Q: What surface does the binder cover on this target, a UspA domain-containing protein from Betaproteobacteria? The binder is an antibody Fv, numbered sequentially along each chain.

Target: MKILVAVDGSKFSLHAVKYAAKLVAGLQSGPHSITLICVHDDTGLNHAKSFVGKAAVADYLREVCEKELKPARKLLEAAGIRHDMVERTGHVAKEILDCAGKGKFDLVVLGSKGRGAIADLLIGSVAQRVLAAARQPVLLVK

Starting design: VH: EVKLLESGPGLVAPSESLSITCTISGFSITRSSVSWIRQPPGKGLEWLGVIEKNGKTSFNSLFKSRLSITRDNSKSQVFLEMDSLQTDDTAMYYCAKINPLIGLDYWGQGTSVTVSS VL: EIVMTQSPKFMSTSIGDRVNITCKATQNVKDSLTWYQQKPGQSPQALIFLISIRDTGVPARFTGSGSGTDFTLTINNVKSEDLADYFCLQYLQYPYTFGSGTKLEIK

The two are predicted to dock like this:
């Protein structure tokens, strides 16, 4: 079973990784794996690209993703779970959906909210968009 | 994980030389420039100089006659040498990674240098 | 050399207040202006770069503004964990130069 888990550095996304790890540990024999995906929207950095160059902005966003993925990676390593990581830039929900489709993932796992959570919403905007458009089952973890 | 760690002598007598080593992991010093900064007690930060990813150096003119910055790419180390220390060179000394977006994005923990007889 | 003049030198404030810290450059530094926070016993950490872009993980109550030679860091709704030294950096050209720093104390 191939599981895609979205990570954004929030406690919600780490909770989702923990739950996905629990699911994999409970599955019977066979190859199971978790892919962590980290996506950053770069539209707010268009001026920075012109000022300091596209490569510098790309390096910054890569470093941000590496920081955000670190707790999830350590959790999966400690649990002995086969995993890899994918870093993307662009529209968050779109990149998650594209990765899920092209990678032929069986399940997409998300936190119900992200790092910019609005207190009055039960489900964050990324989670809503992924739910609306994903072809795979989607698991939201509170 | 980007880490910078300064290692220096702690106590130096006046007129002697200072040598500090910055040991680096998590990035290549041939792909990112490294800068040295100091902070005297109760005072502001002073930029000392840089070794650029291509190996060129630049120094703050206030200190340039006393400073040397070198590196060992195979050990991932950058070295600060300062001559003719005086008591007003007492400071916390930092190395930091240069990032075109941010300026100085990762700093070491610093090493304290006291110049005293 | 570009001189950065920072004010105030120190400020004592209450939780919930709004704080403004200013830096003025002797020359146009374009967008190459970063604000740092240095908590007691710690190394500096970037808060806001390119005048107004918050680094990842920095609370939204920190905002940066200004242009050219005049820059402001604003801390809205000050919290106890904001006790730190704050300083600006111009990184347009060598030598890099810092503001003199602002010590923020919380009553």
């Amino acid at each position: 079973m191939k599981i895609l888990v979205a990570v954004d550095g929030s406690k919600f996304s780490l909770h989702a990784v923990k739950y996905a790890a629990k699911l994999v540990a409970g599955l019977q024999s066979g190859p199971h794996s978790i892919t962590l995906i980290c996506v950053h929207d770069d539209t707010g950095l268009n001026h920075a690209k012109s000022f300091v160059g596209k490569a510098a902005v790309a390096d910054y966003l890569r470093e941000v993703c590496e920081k955000e993925l670190k707790p999830a990676r350590k959790l999966l390593e400690a649990a002995g779970i086969r995993h890899d990581m994918v870093e993307r830039t662009g529209h968050v929900a779109k990149e998650i959906l594209d990765c899920a489709g092209k990678g032929k993932f069986d399940l997409v796992v998300l936190g119900s909210k992200g790092r910019g959570a609005i207190a009055d919403l039960l489900i964050g905007s990324v989670a809503q968009r992924v739910l609306a458009a994903a072809r795979q089952p989607v698991l939201l973890v509170k | 994980e980007v880490k910078l760690l300064e290692s220096g002598p702690g106590l130096v007598a006046p007129s002697e030389s200072l040598s500090i080593t910055c040991t680096i992991s998590g990035f290549s010093i041939t792909r990112s420039s490294v800068s040295w900064i100091r902070q005297p007690p109760g005072k502001g930060l002073e930029w000392l100089g840089v070794i650029e990813k291509n190996g060129k150096t630049s120094f703050n003119s206030l200190f340039k006659s006393r400073l040397s910055i070198t590196r060992d790419n195979s050990k991932s180390q950058v070295f600060l040498e300062m001559d003719s220390l005086q008591t007003d060179d007492t400071a916390m000394y930092y190395c930091a990674k240069i990032n075109p977006l941010i300026g100085l994005d990762y700093w070491g923990q610093g090493t304290s240098v006291t110049v005293s007889s | 050399e570009i001189v950065m003049t920072q004010s105030p030198k120190f400020m004592s404030t209450s939780i919930g207040d709004r704080v403004n810290i200013t830096c003025k450059a002797t020359q146009n530094v374009k967008d190459s202006l970063t604000w740092y926070q240095q908590k007691p016993g710690q190394s500096p950490q970037a808060l806001i770069f390119l005048i107004s872009i918050r680094d990842t993980g920095v609370p939204a109550r920190f905002t940066g503004s200004g242009s050219g030679t005049d820059f402001t860091l604003t801390i809205n709704n000050v919290k106890s964990e904001d006790l730190a030294d704050y300083f600006c950096l111009q990184y347009l050209q060598y030598p890099y130069t810092f503001g003199s720093g602002t010590k923020l104390e919380i009553k």

A: It covers a mostly helical stretch. Heavy L101, heavy I102 and light F49 gather around target Y60, while light L50 lies against target A48 and F51. Further along come the target's charged E63, K67 and K70. All structures and binding changes here are computed predictions, with no laboratory measurement behind them.

Q: Call the best design so far the reference. Does the heavy L101F + light T56K variant improve on it?

A: No, it is a predicted regression. In the reference, heavy L101 nestles among target V52, A56, V57 and Y60. Light T56 touches target V64 and hydrogen-bonds to E68 and, through the backbone, to Y60. The variant cannot be placed reliably, so its contacts are unknown. Either larger side chain might fit poorly.

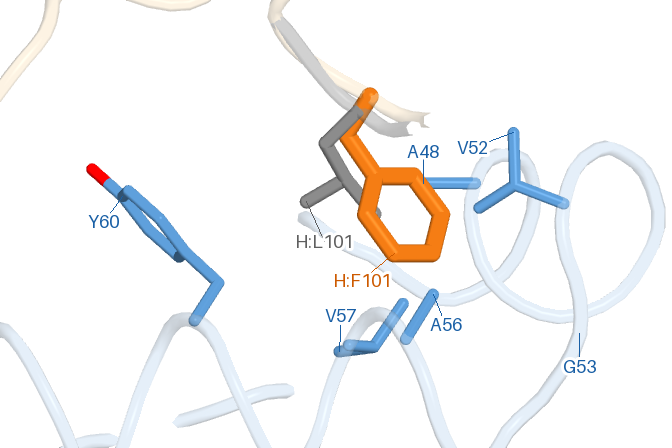
Heavy L101F is laid onto the earlier pose near target A48, V52, G53, A56, V57 and Y60, with the old side chain gray, the new one orange and target residues blue. The close-ups each come from a single predicted structure, whose polar contacts are dashed; the description keeps to bonds found in a majority of the models.

Q: Were the binder to carry heavy P100A + light K30N, how would it fare?

A: Likely worse than the reference, by prediction. Heavy P100 rests on target A56, and light K30 on target F51. Alanine could loosen the loop, and asparagine lacks lysine's long hydrocarbon stem, but without a trustworthy pose neither explanation can be checked.

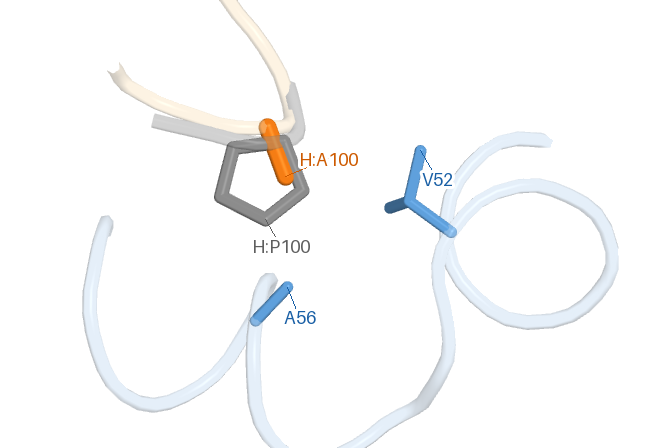
Heavy P100A is shown with target V52 and A56.

Q: Does heavy I102S + light D31E make the binder stick better?

A: No, modelled binding gets worse. Heavy I102 meets target Y60, while light D31 hydrogen-bonds to target H47 and leans on F51. Serine offers less nonpolar surface, and glutamate moves the acid outward. Either could matter, though the variant's placement is too uncertain to tell.

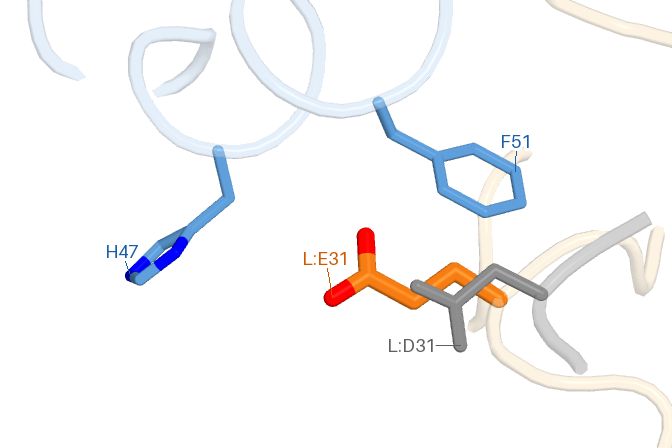
Light D31E is shown with target H47 and F51.

Q: Claim: the light I53L variant and the reference bind about equally. True or false?

A: False; the variant is predicted to bind better and becomes the reference. Isoleucine sits against target L45, whereas leucine only grazes it. Elsewhere, heavy N99 gains a hydrogen bond to the backbone of target A56. The local contact doesn't explain the gain, which may reflect a shift in how the binder sits.

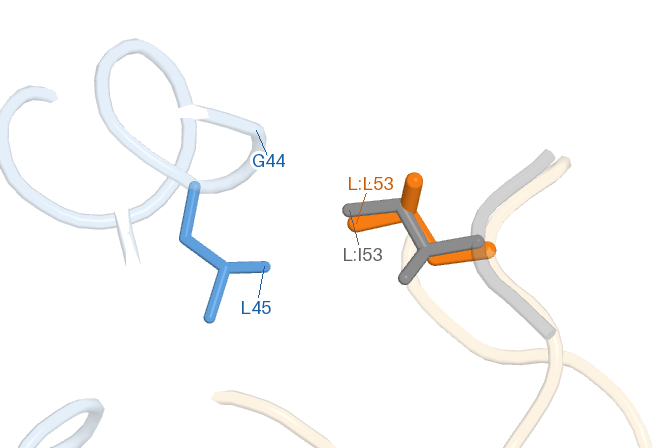
Light I53L is shown with target G44 and L45.

Q: Is light L50F + L53Y harmful or helpful?

A: Helpful, according to the prediction, and both swaps carry forward. Light F50 keeps leucine's contacts with target A48 and F51 and also reaches V52. Light Y53 settles against target G44 and L45, hydrogen-bonding to the G44 backbone. Heavy Y106 gains packing and a hydrogen bond with target K67, while light D31 slips off target F51. Broad rings seem to suit this nonpolar patch, though this variant can't divide the credit.

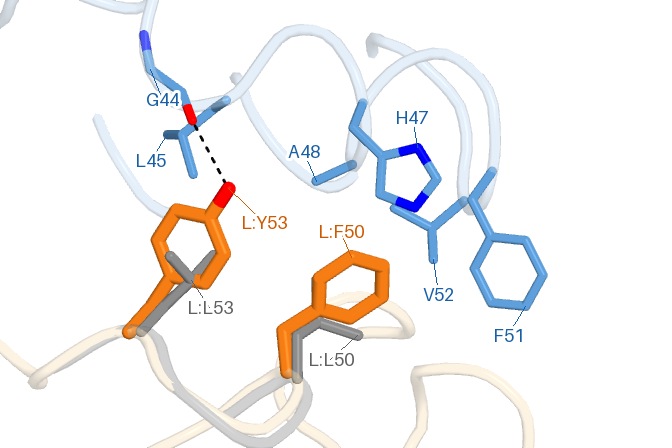
Light L50F + L53Y is shown with target G44, L45, H47, A48, F51 and V52.

Q: After light F49L + R54Y, does the binder hold on more or less avidly?

A: Far less avidly, the prediction suggests. Light F49, although a framework residue, presses against target Y60, which light R54 only brushes. No dependable pose emerges for the variant. Losing an aromatic partner for target Y60 is a plausible cause, but so is the new tyrosine's bulk.

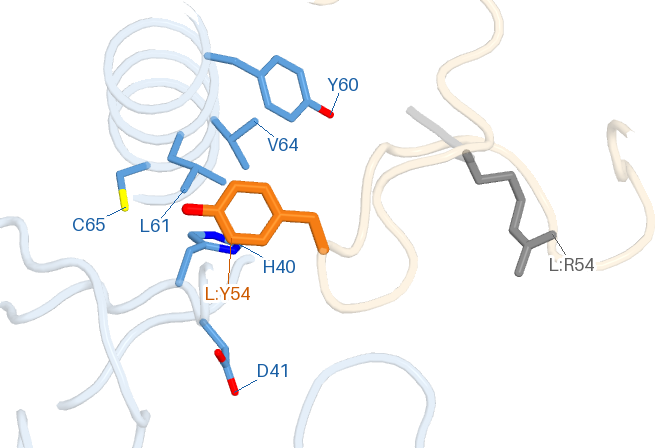
Light R54Y is laid onto the earlier pose near target H40, D41, Y60, L61, V64 and C65.

Q: Does light D55K represent an improvement?

A: No, a computed regression. Aspartate hydrogen-bonds to target Y60, while lysine hardly reaches it. Light T56 also loses its backbone hydrogen bond to that tyrosine, and heavy Y106 lets go of target K67. A new salt bridge from heavy K97 to target D59 apparently doesn't compensate. Light position 55 probably needs a hydrogen-bond acceptor, which charged lysine cannot supply.

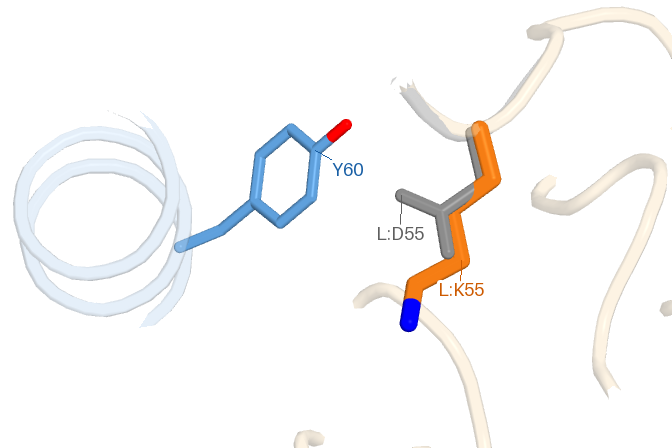
Light D55K is shown with target Y60.

Q: How would the binder fare with heavy P100T + light F49L?

A: It is expected to do far worse than the reference. There, heavy P100 touches target V52 and A56, and light F49 meets target Y60; the variant's contacts are unresolved. Both variants carrying light F49L drop steeply, which casts suspicion on that swap without isolating it.

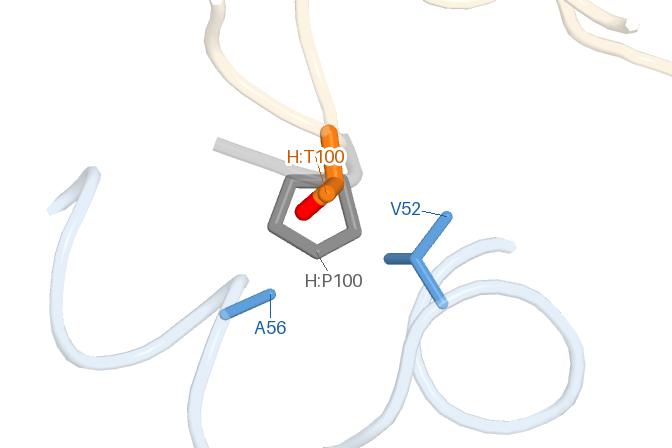
Heavy P100T is shown with target V52 and A56.

Q: Does heavy I29L + D105S make it stick better?

A: Yes, predicted binding improves, and this becomes the reference. Heavy position 29 has no lasting target contact with either side chain. Heavy D105 puts a negative charge near target E63, whereas serine is neutral and makes no consistent contact. Heavy K97 also gains a salt bridge to target D59. Relief of repulsion is the natural inference, although heavy I29L may contribute indirectly.

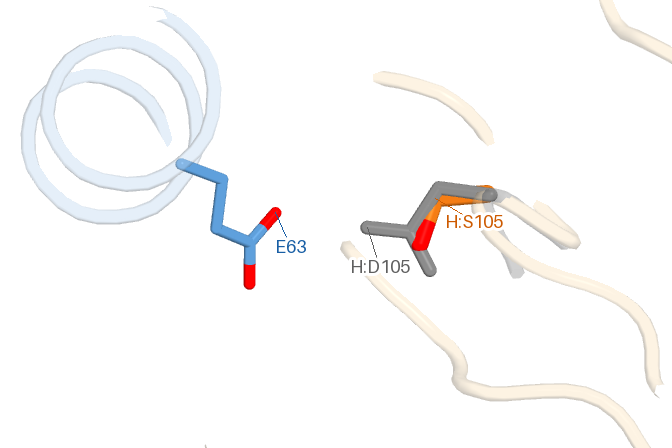
Heavy D105S is shown with target E63.

Q: True or false: heavy Y106F binds about as well as the reference?

A: False; it is modelled to bind worse. The ring still lies on target E63 and K67, but without the hydroxyl, the hydrogen bond to K67 disappears. Heavy V2, N99 and L101 lose packing on target E63, A56 and V57, respectively. These losses seem to outweigh new polar links from heavy E1 to target R73, heavy S105 to target E63 and light D55 to target K67.

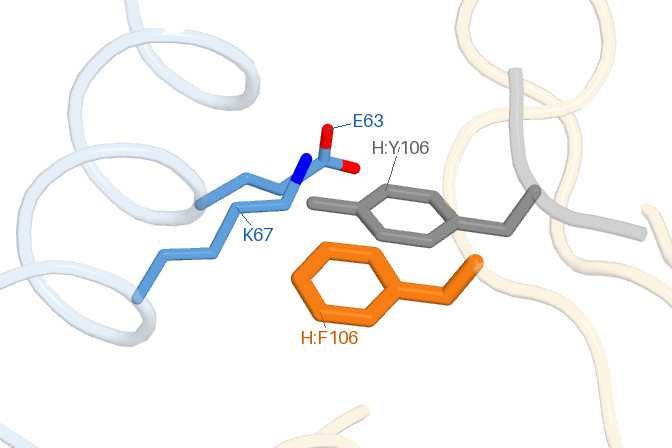
Heavy Y106F is shown with target E63 and K67.

Q: Is heavy Y106F + light F50L harmful or helpful?

A: Very harmful, as computed. The hydrogen bond to target K67 goes again. Light L50 keeps target A48 and F51 but misses V52, and light Y53 loses its bond to the target G44 backbone, although light D31 regains target F51. The drop exceeds that of heavy Y106F alone, suggesting that the light F50 ring matters in itself.

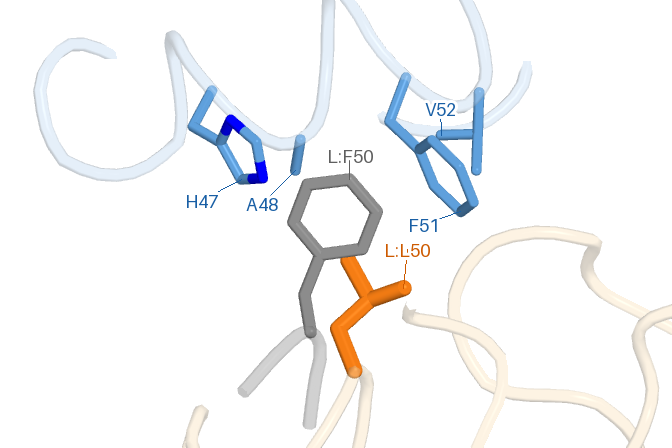
Light F50L is shown with target H47, A48, F51 and V52.

Q: After heavy I102M + light F50L, is binding more or less avid?

A: Less avid, the modelling suggests. Methionine touches target Y60 as isoleucine does, but light L50 again falls short of target V52. Heavy N99 loses its packing on target A56, and heavy Y106 its hydrogen bond to target K67. This fits a preference for light F50, without clearing the methionine.

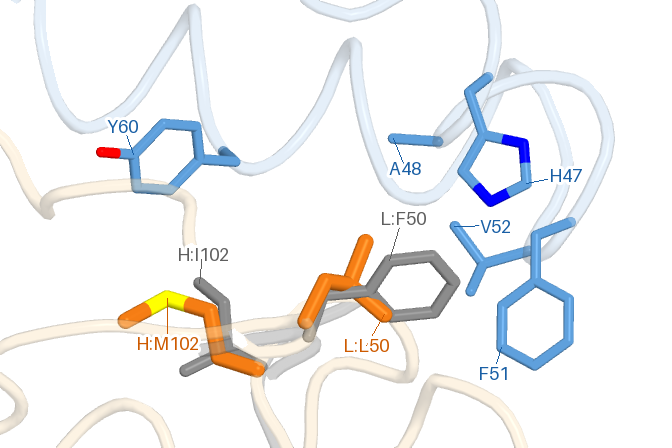
Light F50L + heavy I102M is shown with target H47, A48, F51, V52 and Y60.

Q: Is heavy Y106N an improvement?

A: Yes, a predicted improvement, and it carries forward. Tyrosine lies across target E63 and K67 and hydrogen-bonds to K67. Asparagine gives that up and hydrogen-bonds to E63 instead. Since phenylalanine does worse than tyrosine, a polar group seems to matter more than a ring on this charged surface.

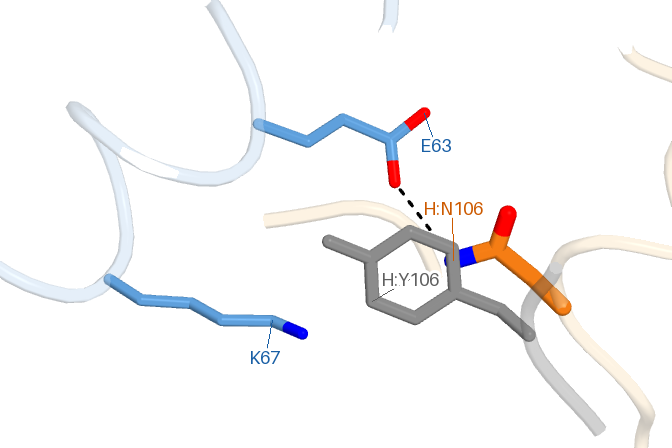
Heavy Y106N is shown with target E63 and K67.

Q: Were the binder to carry heavy L101W, how would it fare?

A: Likely on par in predicted binding, so the reference stays. Tryptophan keeps leucine's contacts with target V52, V57 and Y60 and adds L45 and A48. However, heavy P100 comes off target V52, and light Y53 loses its bond to the target G44 backbone. The gains and losses may cancel.

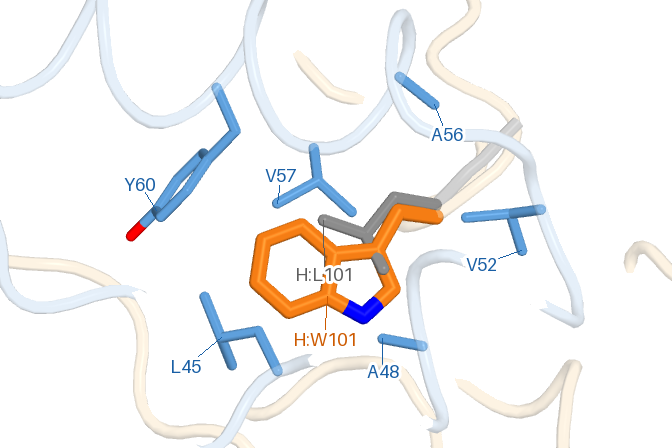
Heavy L101W is shown with target L45, A48, V52, A56, V57 and Y60.

Q: Which design comes out best overall?

A: The one carrying heavy I29L + D105S + Y106N and light L50F + I53Y. It is predicted to bind far better than the start, with moderate confidence in the modelled interface.

Final design: VH: EVKLLESGPGLVAPSESLSITCTISGFSLTRSSVSWIRQPPGKGLEWLGVIEKNGKTSFNSLFKSRLSITRDNSKSQVFLEMDSLQTDDTAMYYCAKINPLIGLSNWGQGTSVTVSS VL: EIVMTQSPKFMSTSIGDRVNITCKATQNVKDSLTWYQQKPGQSPQALIFFISYRDTGVPARFTGSGSGTDFTLTINNVKSEDLADYFCLQYLQYPYTFGSGTKLEIK

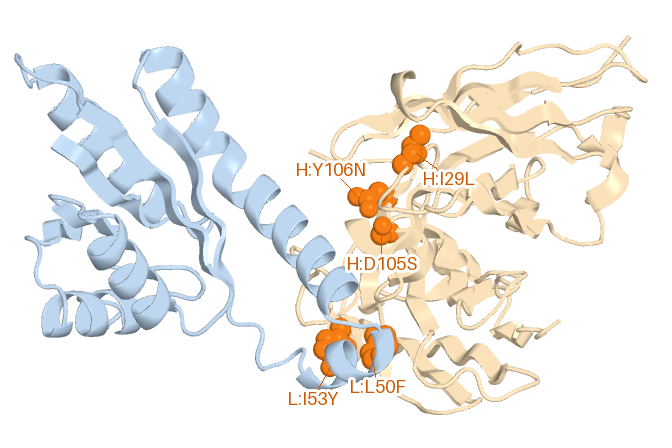
The final complex shows the target in pale blue and the binder in pale orange, with side chains that differ from the start as orange spheres.

Q: What does this target want from a binder?

A: The predictions favor aromatic cover for the target patch from G44 to V52: phenylalanine at light 50, and at light 53 a tyrosine that also bonds to the backbone. Around target Y60, they favor an acceptor at light D55 and retaining nonpolar light F49, heavy L101 and heavy I102, with heavy P100 nearby, though the case for those nonpolar residues rests on paired swaps. Near acidic target D59 and E63, they favor keeping positive heavy K97 alongside small, neutral, polar residues at heavy 105 and 106.

They argue against lysine at light 55, leucine at light 50 and phenylalanine at heavy 106, and more tentatively against leucine at light 49 or an acid at heavy 105. Extra bulk at heavy 101 brings no predicted benefit, even when it touches more of the target.